Side-chain swaps in a nanobody directed at an Actinomycetes phospholipase

The target was a phospholipase from Actinomycetes: MTEHHHHYGTSEPGSVILELGEGIGALVLDAPPDLAGQEIEISPSEGGPRTHSMVRERHTGVRTVYAAVYPVLAAGDYVVWRQDGSQAGQVTIRGGQASRFRWPEVTPAGLA

The starting binder was a nanobody: EVQLVESGGGLVQAGGSLRLSCVASGITVSDRSLAWYRQPPGNERDWVATINKYGPGYADSVKGRFTVSRDNAKNTLYLQMNSLEPEDTATYYCWDRTNLIWGQGTLVTVSS

Predicted complex (target, then binder):
């Protein structure tokens, strides 16, 4: 029987513990602050149940960021969903690492 | 065309209160994700509060002092600001994530 490994991710600000291992990765989804408190759904691109995580304010000691963290995901491709059912994008989860997705960022437009 | 118009800013002494309004046209506020941001002098815009179908959310720096709410009959978003501090001095903006539209801003100055 092969040895079973768990690793904690190091790139996520805040208190969430990531469980990294063989064929198991994590996702840090960077979001605009106004999405705080919203649950963001993702699902495997090839089909499967949706999972979700809440966007939370997170402090890195230097700055405040807003992210949803998915600490245990099977490796593979995922769709990130908007509330209206459209795709916000796609991301690949790799075993043994924390992947990142940036919400399709429209820099808040200044006044014209 | 969607428009957001903020009002209610002004000069207030520390410890005081203000209520800001954001009147919307071209959308209804009742089922939107709407947010308040603020831009302190010489700084980037910071998120303050959001109201969406899941309820209100607040930046840690304003929790317990600020309350976001909406009046669907008046199509208006409010920000009640209590226990104001000089650090709350900023131009406050209303933000509609669905249409990616800002209001023009209303200036709040908190004097010590």
């Amino acid at each position: 029987m092969t040895e079973h490994h768990h690793h904690y991710g190091t790139s996520e600000p805040g208190s969430v513990i990531l469980e990294l291992g063989e064929g198991i990765g994590a996702l840090v989804l960077d979001a605009p602050p106004d999405l705080a408190g919203q649950e963001i759904e993702i699902s495997p691109s090839e089909g499967g149940p949706r999972t979700h995580s809440m966007v939370r304010e997170r402090h890195t000691g230097v700055r405040t960021v807003y992210a949803a963290v998915y600490p245990v995901l099977a490796a593979g491709d995922y769709v990130v969903w908007r509330q209206d059912g459209s795709q916000a994008g796609q991301v690949t989860i790799r075993g043994g690492q924390a992947s990142r997705f940036r919400w399709p960022e429209v820099t808040p437009a200044g006044l014209a | 065309e969607v428009q957001l118009v903020e009002s209610g800013g002004g000069l207030v002494q520390a410890g005081g209160s203000l209520r800001l309004s954001c009147v919307a046209s071209g959308i209804t506020v009742s089922d939107r994700s709407l947010a308040w941001y603020r831009q302190p002098p010489g700084n980037e815009r910071d998120w303050v509060a959001t109201i969406n179908k899941y309820g209100p959310g607040y930046a840690d720096s304003v929790k317990g002092r600020f309350t976001v709410s909406r009046d669907n009959a008046k199509n208006t978003l409010y920000l009640q600001m209590n226990s104001l501090e000089p650090e709350d001095t900023a131009t406050y903006y209303c933000w509609d994530r669905t249409n990616l539209i800002w209001g023009q801003g209303t200036l709040v100055t908190v004097s010590s």

All structures were computer-generated, and the effects on binding were predicted from them rather than measured.

The first trial, Thr50Arg/Asn52Pro in the binder's CDR2, weakened the modelled interaction. Thr50 had hydrogen-bonded to the backbone of target Asp34, while Asn52 had only grazed target Gln38. The variant could not be placed reliably, and neither swap could be blamed individually.

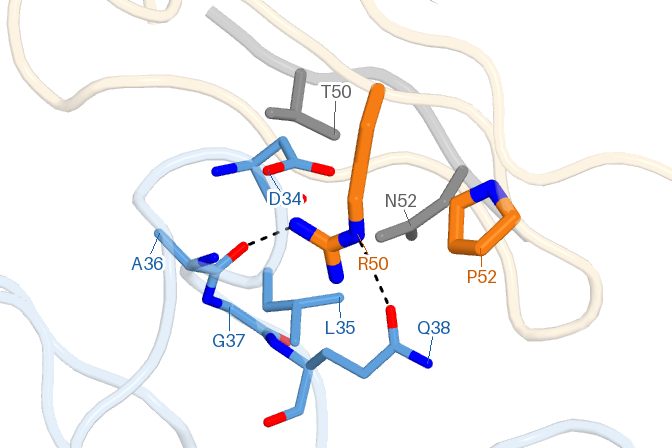
Thr50Arg/Asn52Pro beside target Asp34 to Gln38, with old side chains gray, new ones orange and target residues blue. These views use one predicted model apiece and draw its polar contacts as dashes; the text counts only contacts that most of the models share.

Ala59Leu, also in CDR2, was predicted to be harmful. The alanine had lightly touched target Glu57 and Tyr66. Leucine may have been too large there, although no dependable pose emerged to confirm this.

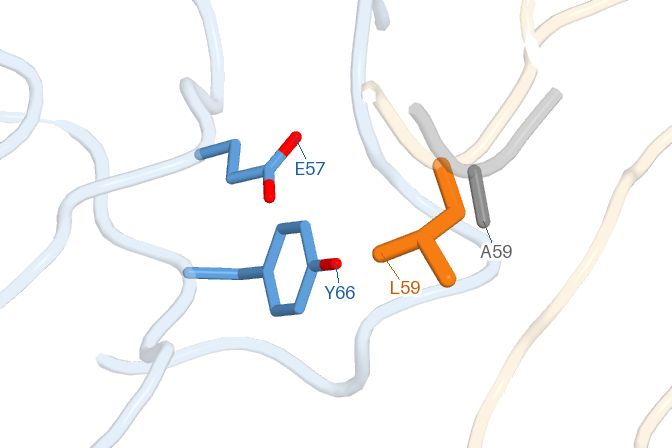
Ala59Leu with target Glu57 and Tyr66.

With Asn52Glu alone, the modelled interface deteriorated relative to the starting design. The binder's placement became uncertain, perhaps because a negative charge beside target Gln38 was unwelcome on a stretch already carrying Asp34 and Glu39.

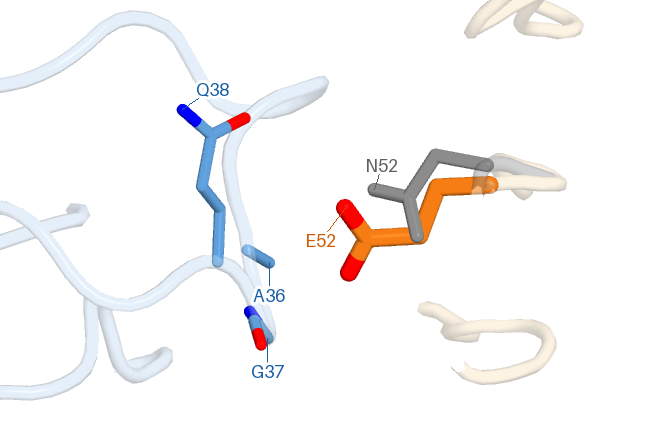
Asn52Glu, overlaid on the earlier pose, near target Ala36, Gly37 and Gln38.

The CDR2 pair Tyr54Asn/Gly57Tyr made the modelled interaction much stronger and became the current lead. Asn54 exchanged the tyrosine's contacts with target Gln38 and Gln83 for a hydrogen bond to the target backbone at Gly37. Tyr57 lay against target Ala36 and Gly37, where glycine had made no lasting contact. Binder Asn52 also gained a bond to the Ala36 backbone, and binder Lys63 a salt bridge to target Glu57. The small Ala36 and Gly37 plausibly left their backbone accessible to amides and a flat ring, but the two swaps' contributions were not separated.

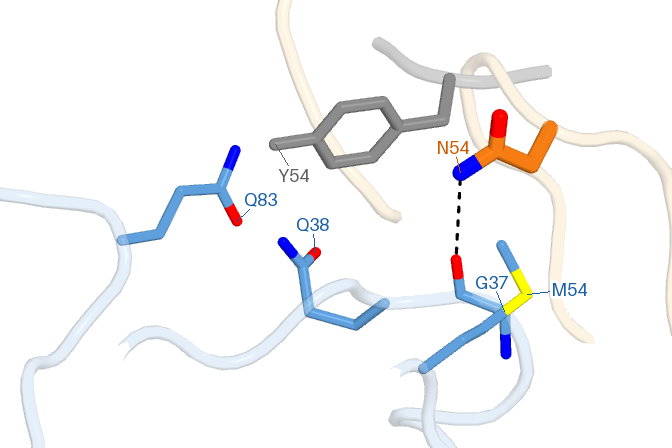
Tyr54Asn among target Gly37, Gln38, Met54 and Gln83.

On this background, Ser33Gln/Thr50Gln/Arg97Val was predicted to be very harmful. Ser33 in CDR1 had made only glancing contacts, but Arg97 in CDR3 had formed a salt bridge with target Asp34 and rested against target Pro32 and Leu35. No reliable pose resulted, possibly in part because valine could not replace that charge.

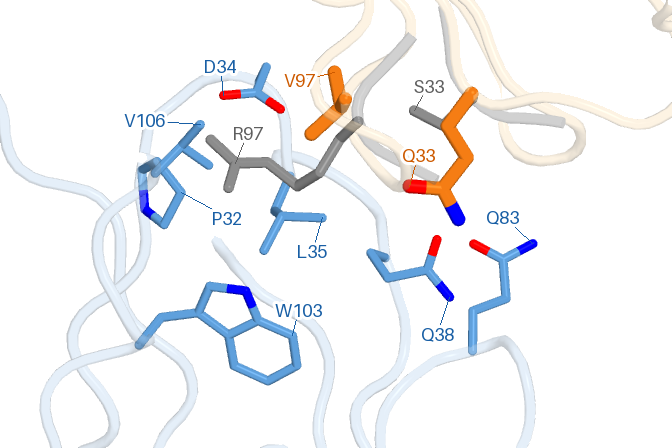
Arg97Val and Ser33Gln, overlaid on the earlier pose, near target Pro32, Asp34 and Leu35.

Ser33Phe/Asn54Trp/Arg97Met greatly weakened the modelled interaction. The binder adopted a different pose, in which Phe33 met target residues including Gly25 and Ala26, Trp54 met Ile24 and Val72, and Met97 lay around Val28 and Val69. This largely nonpolar packing apparently did not compensate for the former polar bonds to target Asp34 and Gly37.

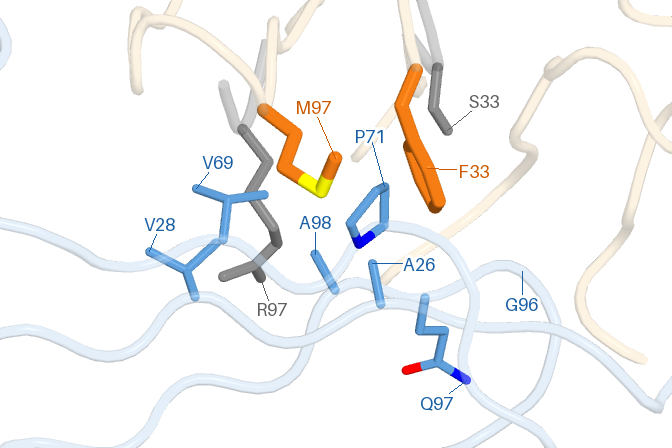
Arg97Met and Ser33Phe, with the binders superimposed, near target Ala26, Val28, Val69 and Gly96.

The modelled interface deteriorated sharply with Tyr58Val/Arg97Asn. In CDR2, Val58 lost the tyrosine's faint contact with target Tyr66. Asn97 bonded to the backbone of target Asp34 in place of the salt bridge, and in the shifted pose binder Thr50 lost its own bond to that backbone. A short neutral amide seemed a poor substitute for arginine.

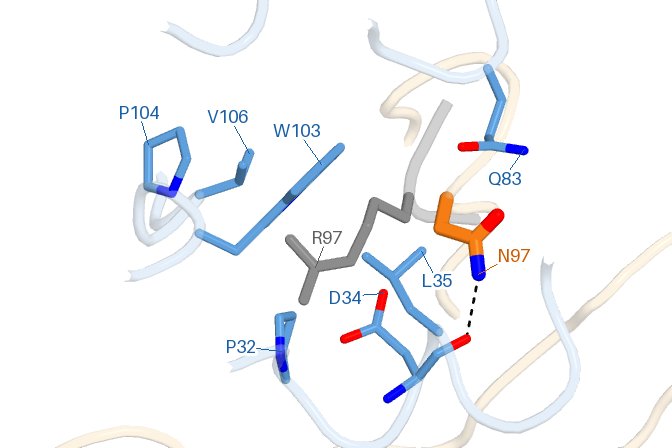
Arg97Asn with target Pro32, Asp34 and Leu35.

Ser33Asn was predicted to be helpful and joined the current lead. Where serine had merely brushed target Asp34 and Gln38, asparagine hydrogen-bonded to the Asp34 backbone, presumably owing to its slightly longer reach. A salt bridge also appeared between binder Lys53 and target Glu39.

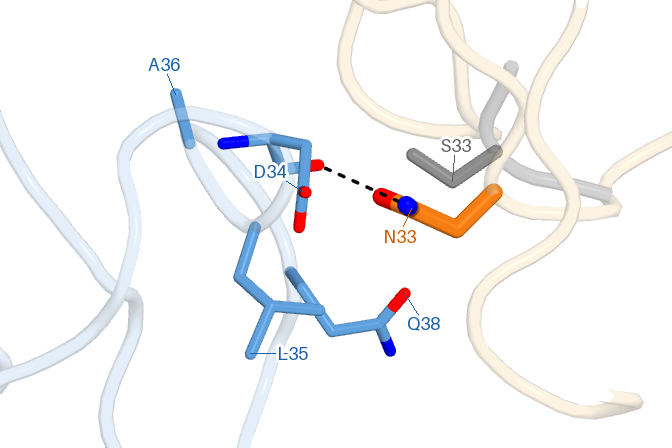
Ser33Asn beside target Asp34, Leu35, Ala36 and Gln38.

After Asn33Arg/Arg97Ile/Leu100Val, the modelled interaction was far weaker. The swaps removed two partners of target Asp34 and shortened the CDR3 leucine that had rested on target Val106. Without a trustworthy pose, the new side chains' contacts remained unknown.

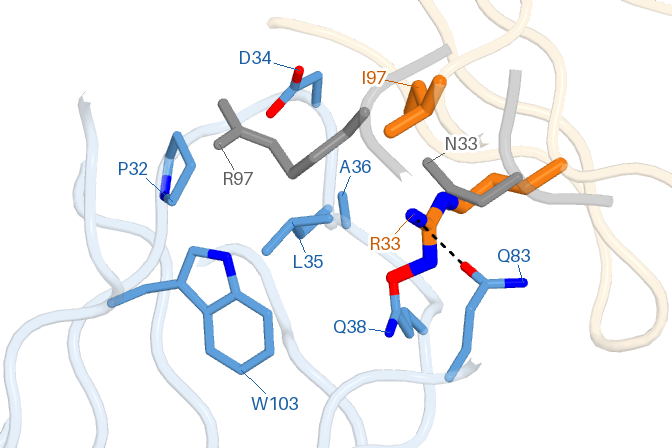
Arg97Ile and Asn33Arg near target Pro32, Asp34, Leu35 and Gln38.

The single swap Asn33Trp weakened the modelled interaction. Tryptophan kept the backbone bond to target Asp34 and added packing against target Leu35, Gln38 and Gln83. However, the pose shifted, parting binder Asn52 from the target's Ala36 backbone and binder Lys53 from target Glu39. Accommodating the ring probably cost more than its contacts returned.

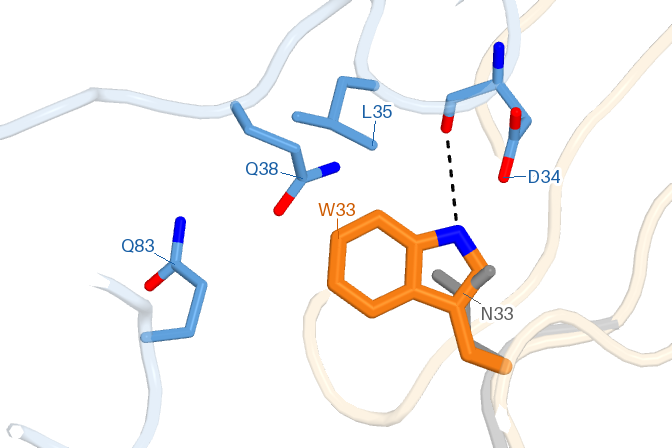
Asn33Trp, with the binders superimposed, near target Asp34, Leu35, Gln38 and Gln83.

Arg97Trp by itself was predicted to be severely harmful. The ring lay against target Leu35, Gln38 and Gln83, but the salt bridge to target Asp34 was gone. As the pose moved, binder Asn33 and Thr50 both lost their bonds to the Asp34 backbone, suggesting that arginine had also held its neighbours in register.

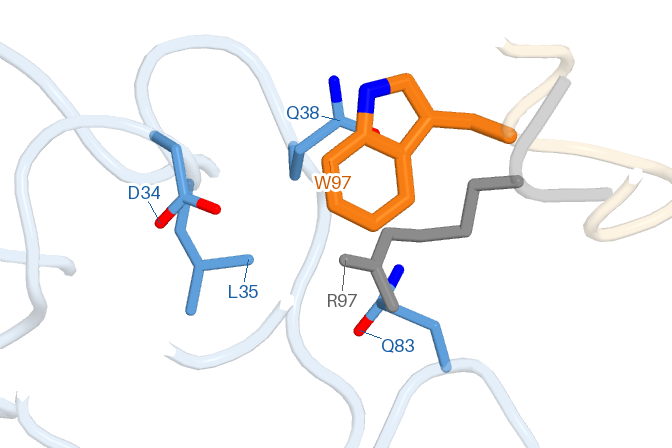
Arg97Trp, with the binders superimposed, beside target Asp34, Leu35, Gln38 and Gln83.

Asn52Leu/Tyr57Thr/Trp95His brought a large deterioration in the modelled interface. Leu52 touched target Gly37 and Gln38 but lost the bond to the target's Ala36 backbone, which Thr57 now engaged. In CDR3, Trp95 had bonded to target Asp34 and packed against it and Val106, whereas histidine scarcely reached Asp34. The pose shifted, and binder Asn33 and Asn54 lost their backbone partners, so several losses may have added up.

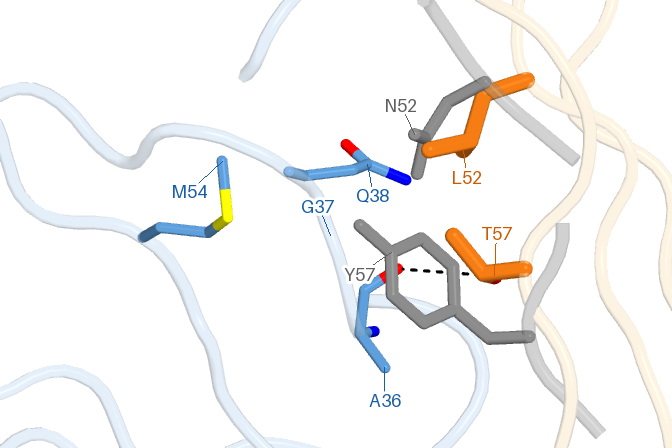
Asn52Leu and Tyr57Thr with target Ala36, Gly37, Gln38 and Met54.

The modelled interaction became weaker with Asn54Gln. Both amides touched target Met54, but glutamine only leaned on target Gly37 instead of bonding to its backbone, and binder Lys53 lost its salt bridge. The extra methylene likely spoiled the hydrogen-bond geometry.

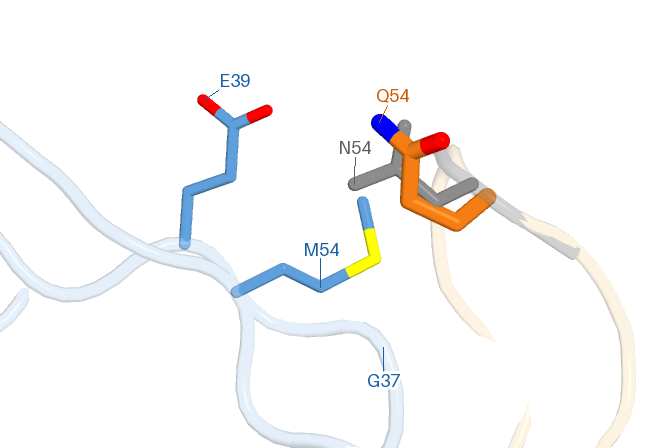
Asn54Gln near target Gly37, Glu39 and Met54.

Thr50Asp/Arg97Gln was predicted to do substantial harm. Both original residues had engaged target Asp34, and the variant had no well-defined placement. Adding an acid beside that aspartate while removing its positive partner may have caused repulsion.

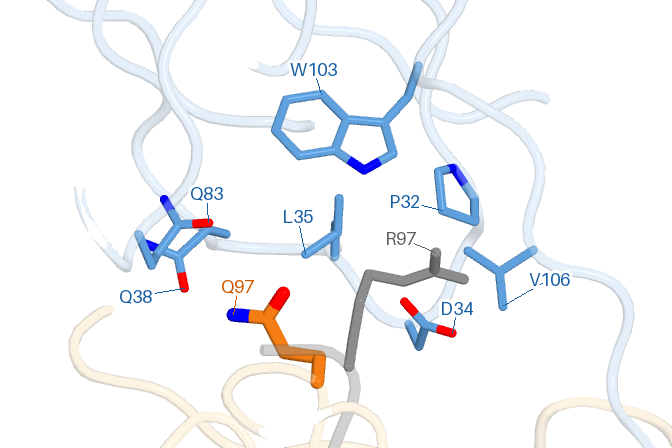
Arg97Gln, overlaid on the earlier pose, beside target Pro32, Asp34 and Leu35.

With Asp31Gly/Pro56Ala/Thr98Leu, one swap in each CDR, the modelled interface improved, and all three entered the current lead. Binder positions 31 and 56 made no persistent target contact before or after. Leu98 settled against target Gln83 and Asp84, which threonine had hardly reached, and framework Asp60 gained a hydrogen bond to target Thr64. The added packing offered a possible explanation, but Leu98 was not tested alone.

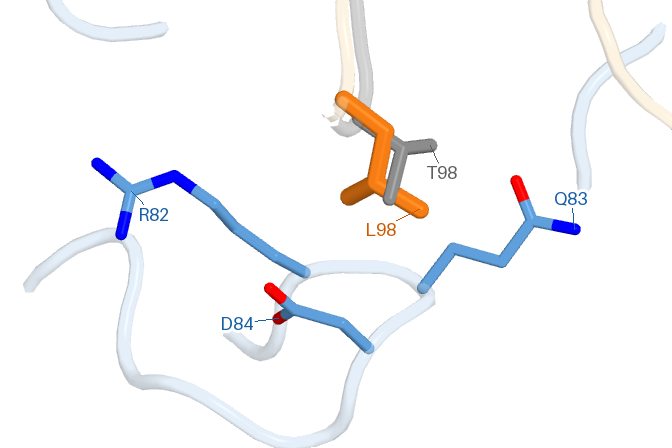
Thr98Leu beside target Arg82, Gln83 and Asp84.

Asn54Tyr/Tyr57Phe/Asn99Ser left the modelled interaction weaker than in the current lead. Phe57 preserved the packing on target Ala36 and Gly37, and CDR3 position 99 had no stable contact in either form. Tyr54 traded the Gly37 backbone bond for contact with target Gln38 and Glu39, making it the likeliest cause, though an unproven one.

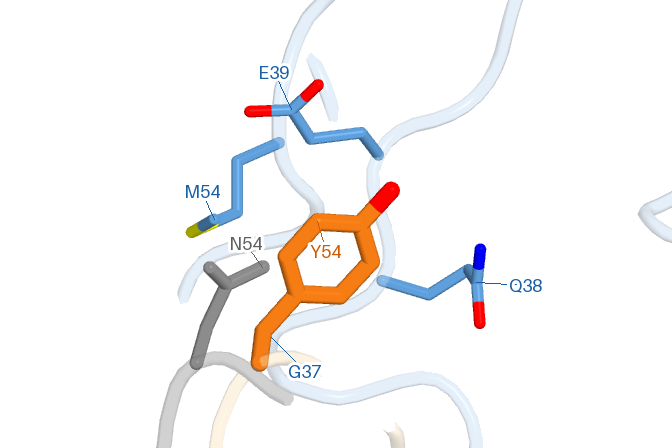
Asn54Tyr among target Gly37, Gln38, Glu39 and Met54.

Under Asn33Tyr/Tyr58Ile/Trp95Leu, the modelled interface deteriorated greatly. Tyr58 had been peripheral, but Asn33 and Trp95 had both hydrogen-bonded to target Asp34, which a leucine side chain cannot do. No credible pose was available to show whether that loss was responsible.

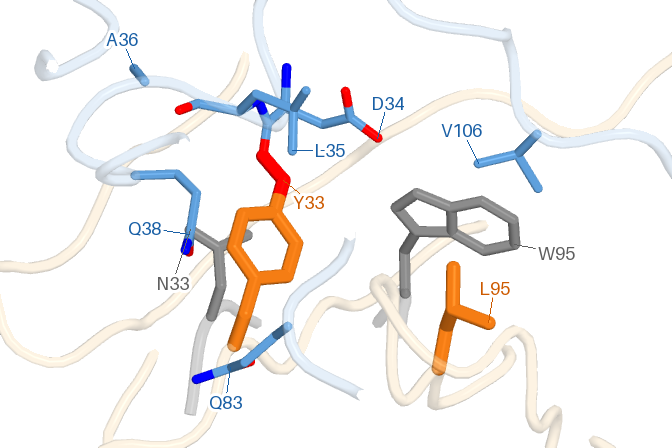
Asn33Tyr and Trp95Leu near target Asp34, Leu35, Gln38 and Val106.

The best design overall carried Asp31Gly/Ser33Asn/Tyr54Asn/Pro56Ala/Gly57Tyr/Thr98Leu, with a confidently predicted interface and a much stronger modelled interaction than the start: EVQLVESGGGLVQAGGSLRLSCVASGITVSGRNLAWYRQPPGNERDWVATINKNGAYYADSVKGRFTVSRDNAKNTLYLQMNSLEPEDTATYYCWDRLNLIWGQGTLVTVSS

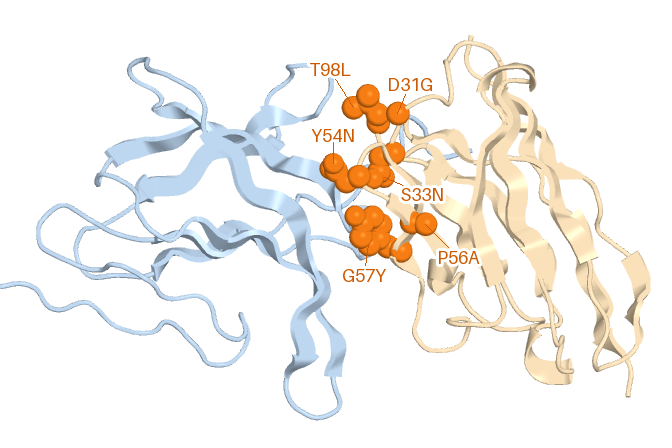
The final complex, with the target pale blue, the binder pale orange and the changed side chains as orange spheres.

Taken together, the predictions favored a binder that surrounded target Asp34, with a positive charge from Arg97, aromatic hydrogen-bond donors at Tyr37 and Trp95, and compact polar residues, Asn33 and Thr50, against its backbone. Along target Ala36 and Gly37, they favored short amides at binder positions 52 and 54 together with an aromatic ring at 57. Around this core, the preferred design set Trp47 against target Pro33 and Tyr66, Leu98 against target Gln83 and Asp84, Leu100 against target Val106, and Lys63 opposite target Glu57, although none of these was tested singly. The predictions argued against replacing Arg97, enlarging Asn33, Asn54 or Ala59, and placing an acid at position 52 or, less certainly, 50. Extra nonpolar contact was not predicted to pay when it displaced the polar bonds around target Asp34 to Gly37.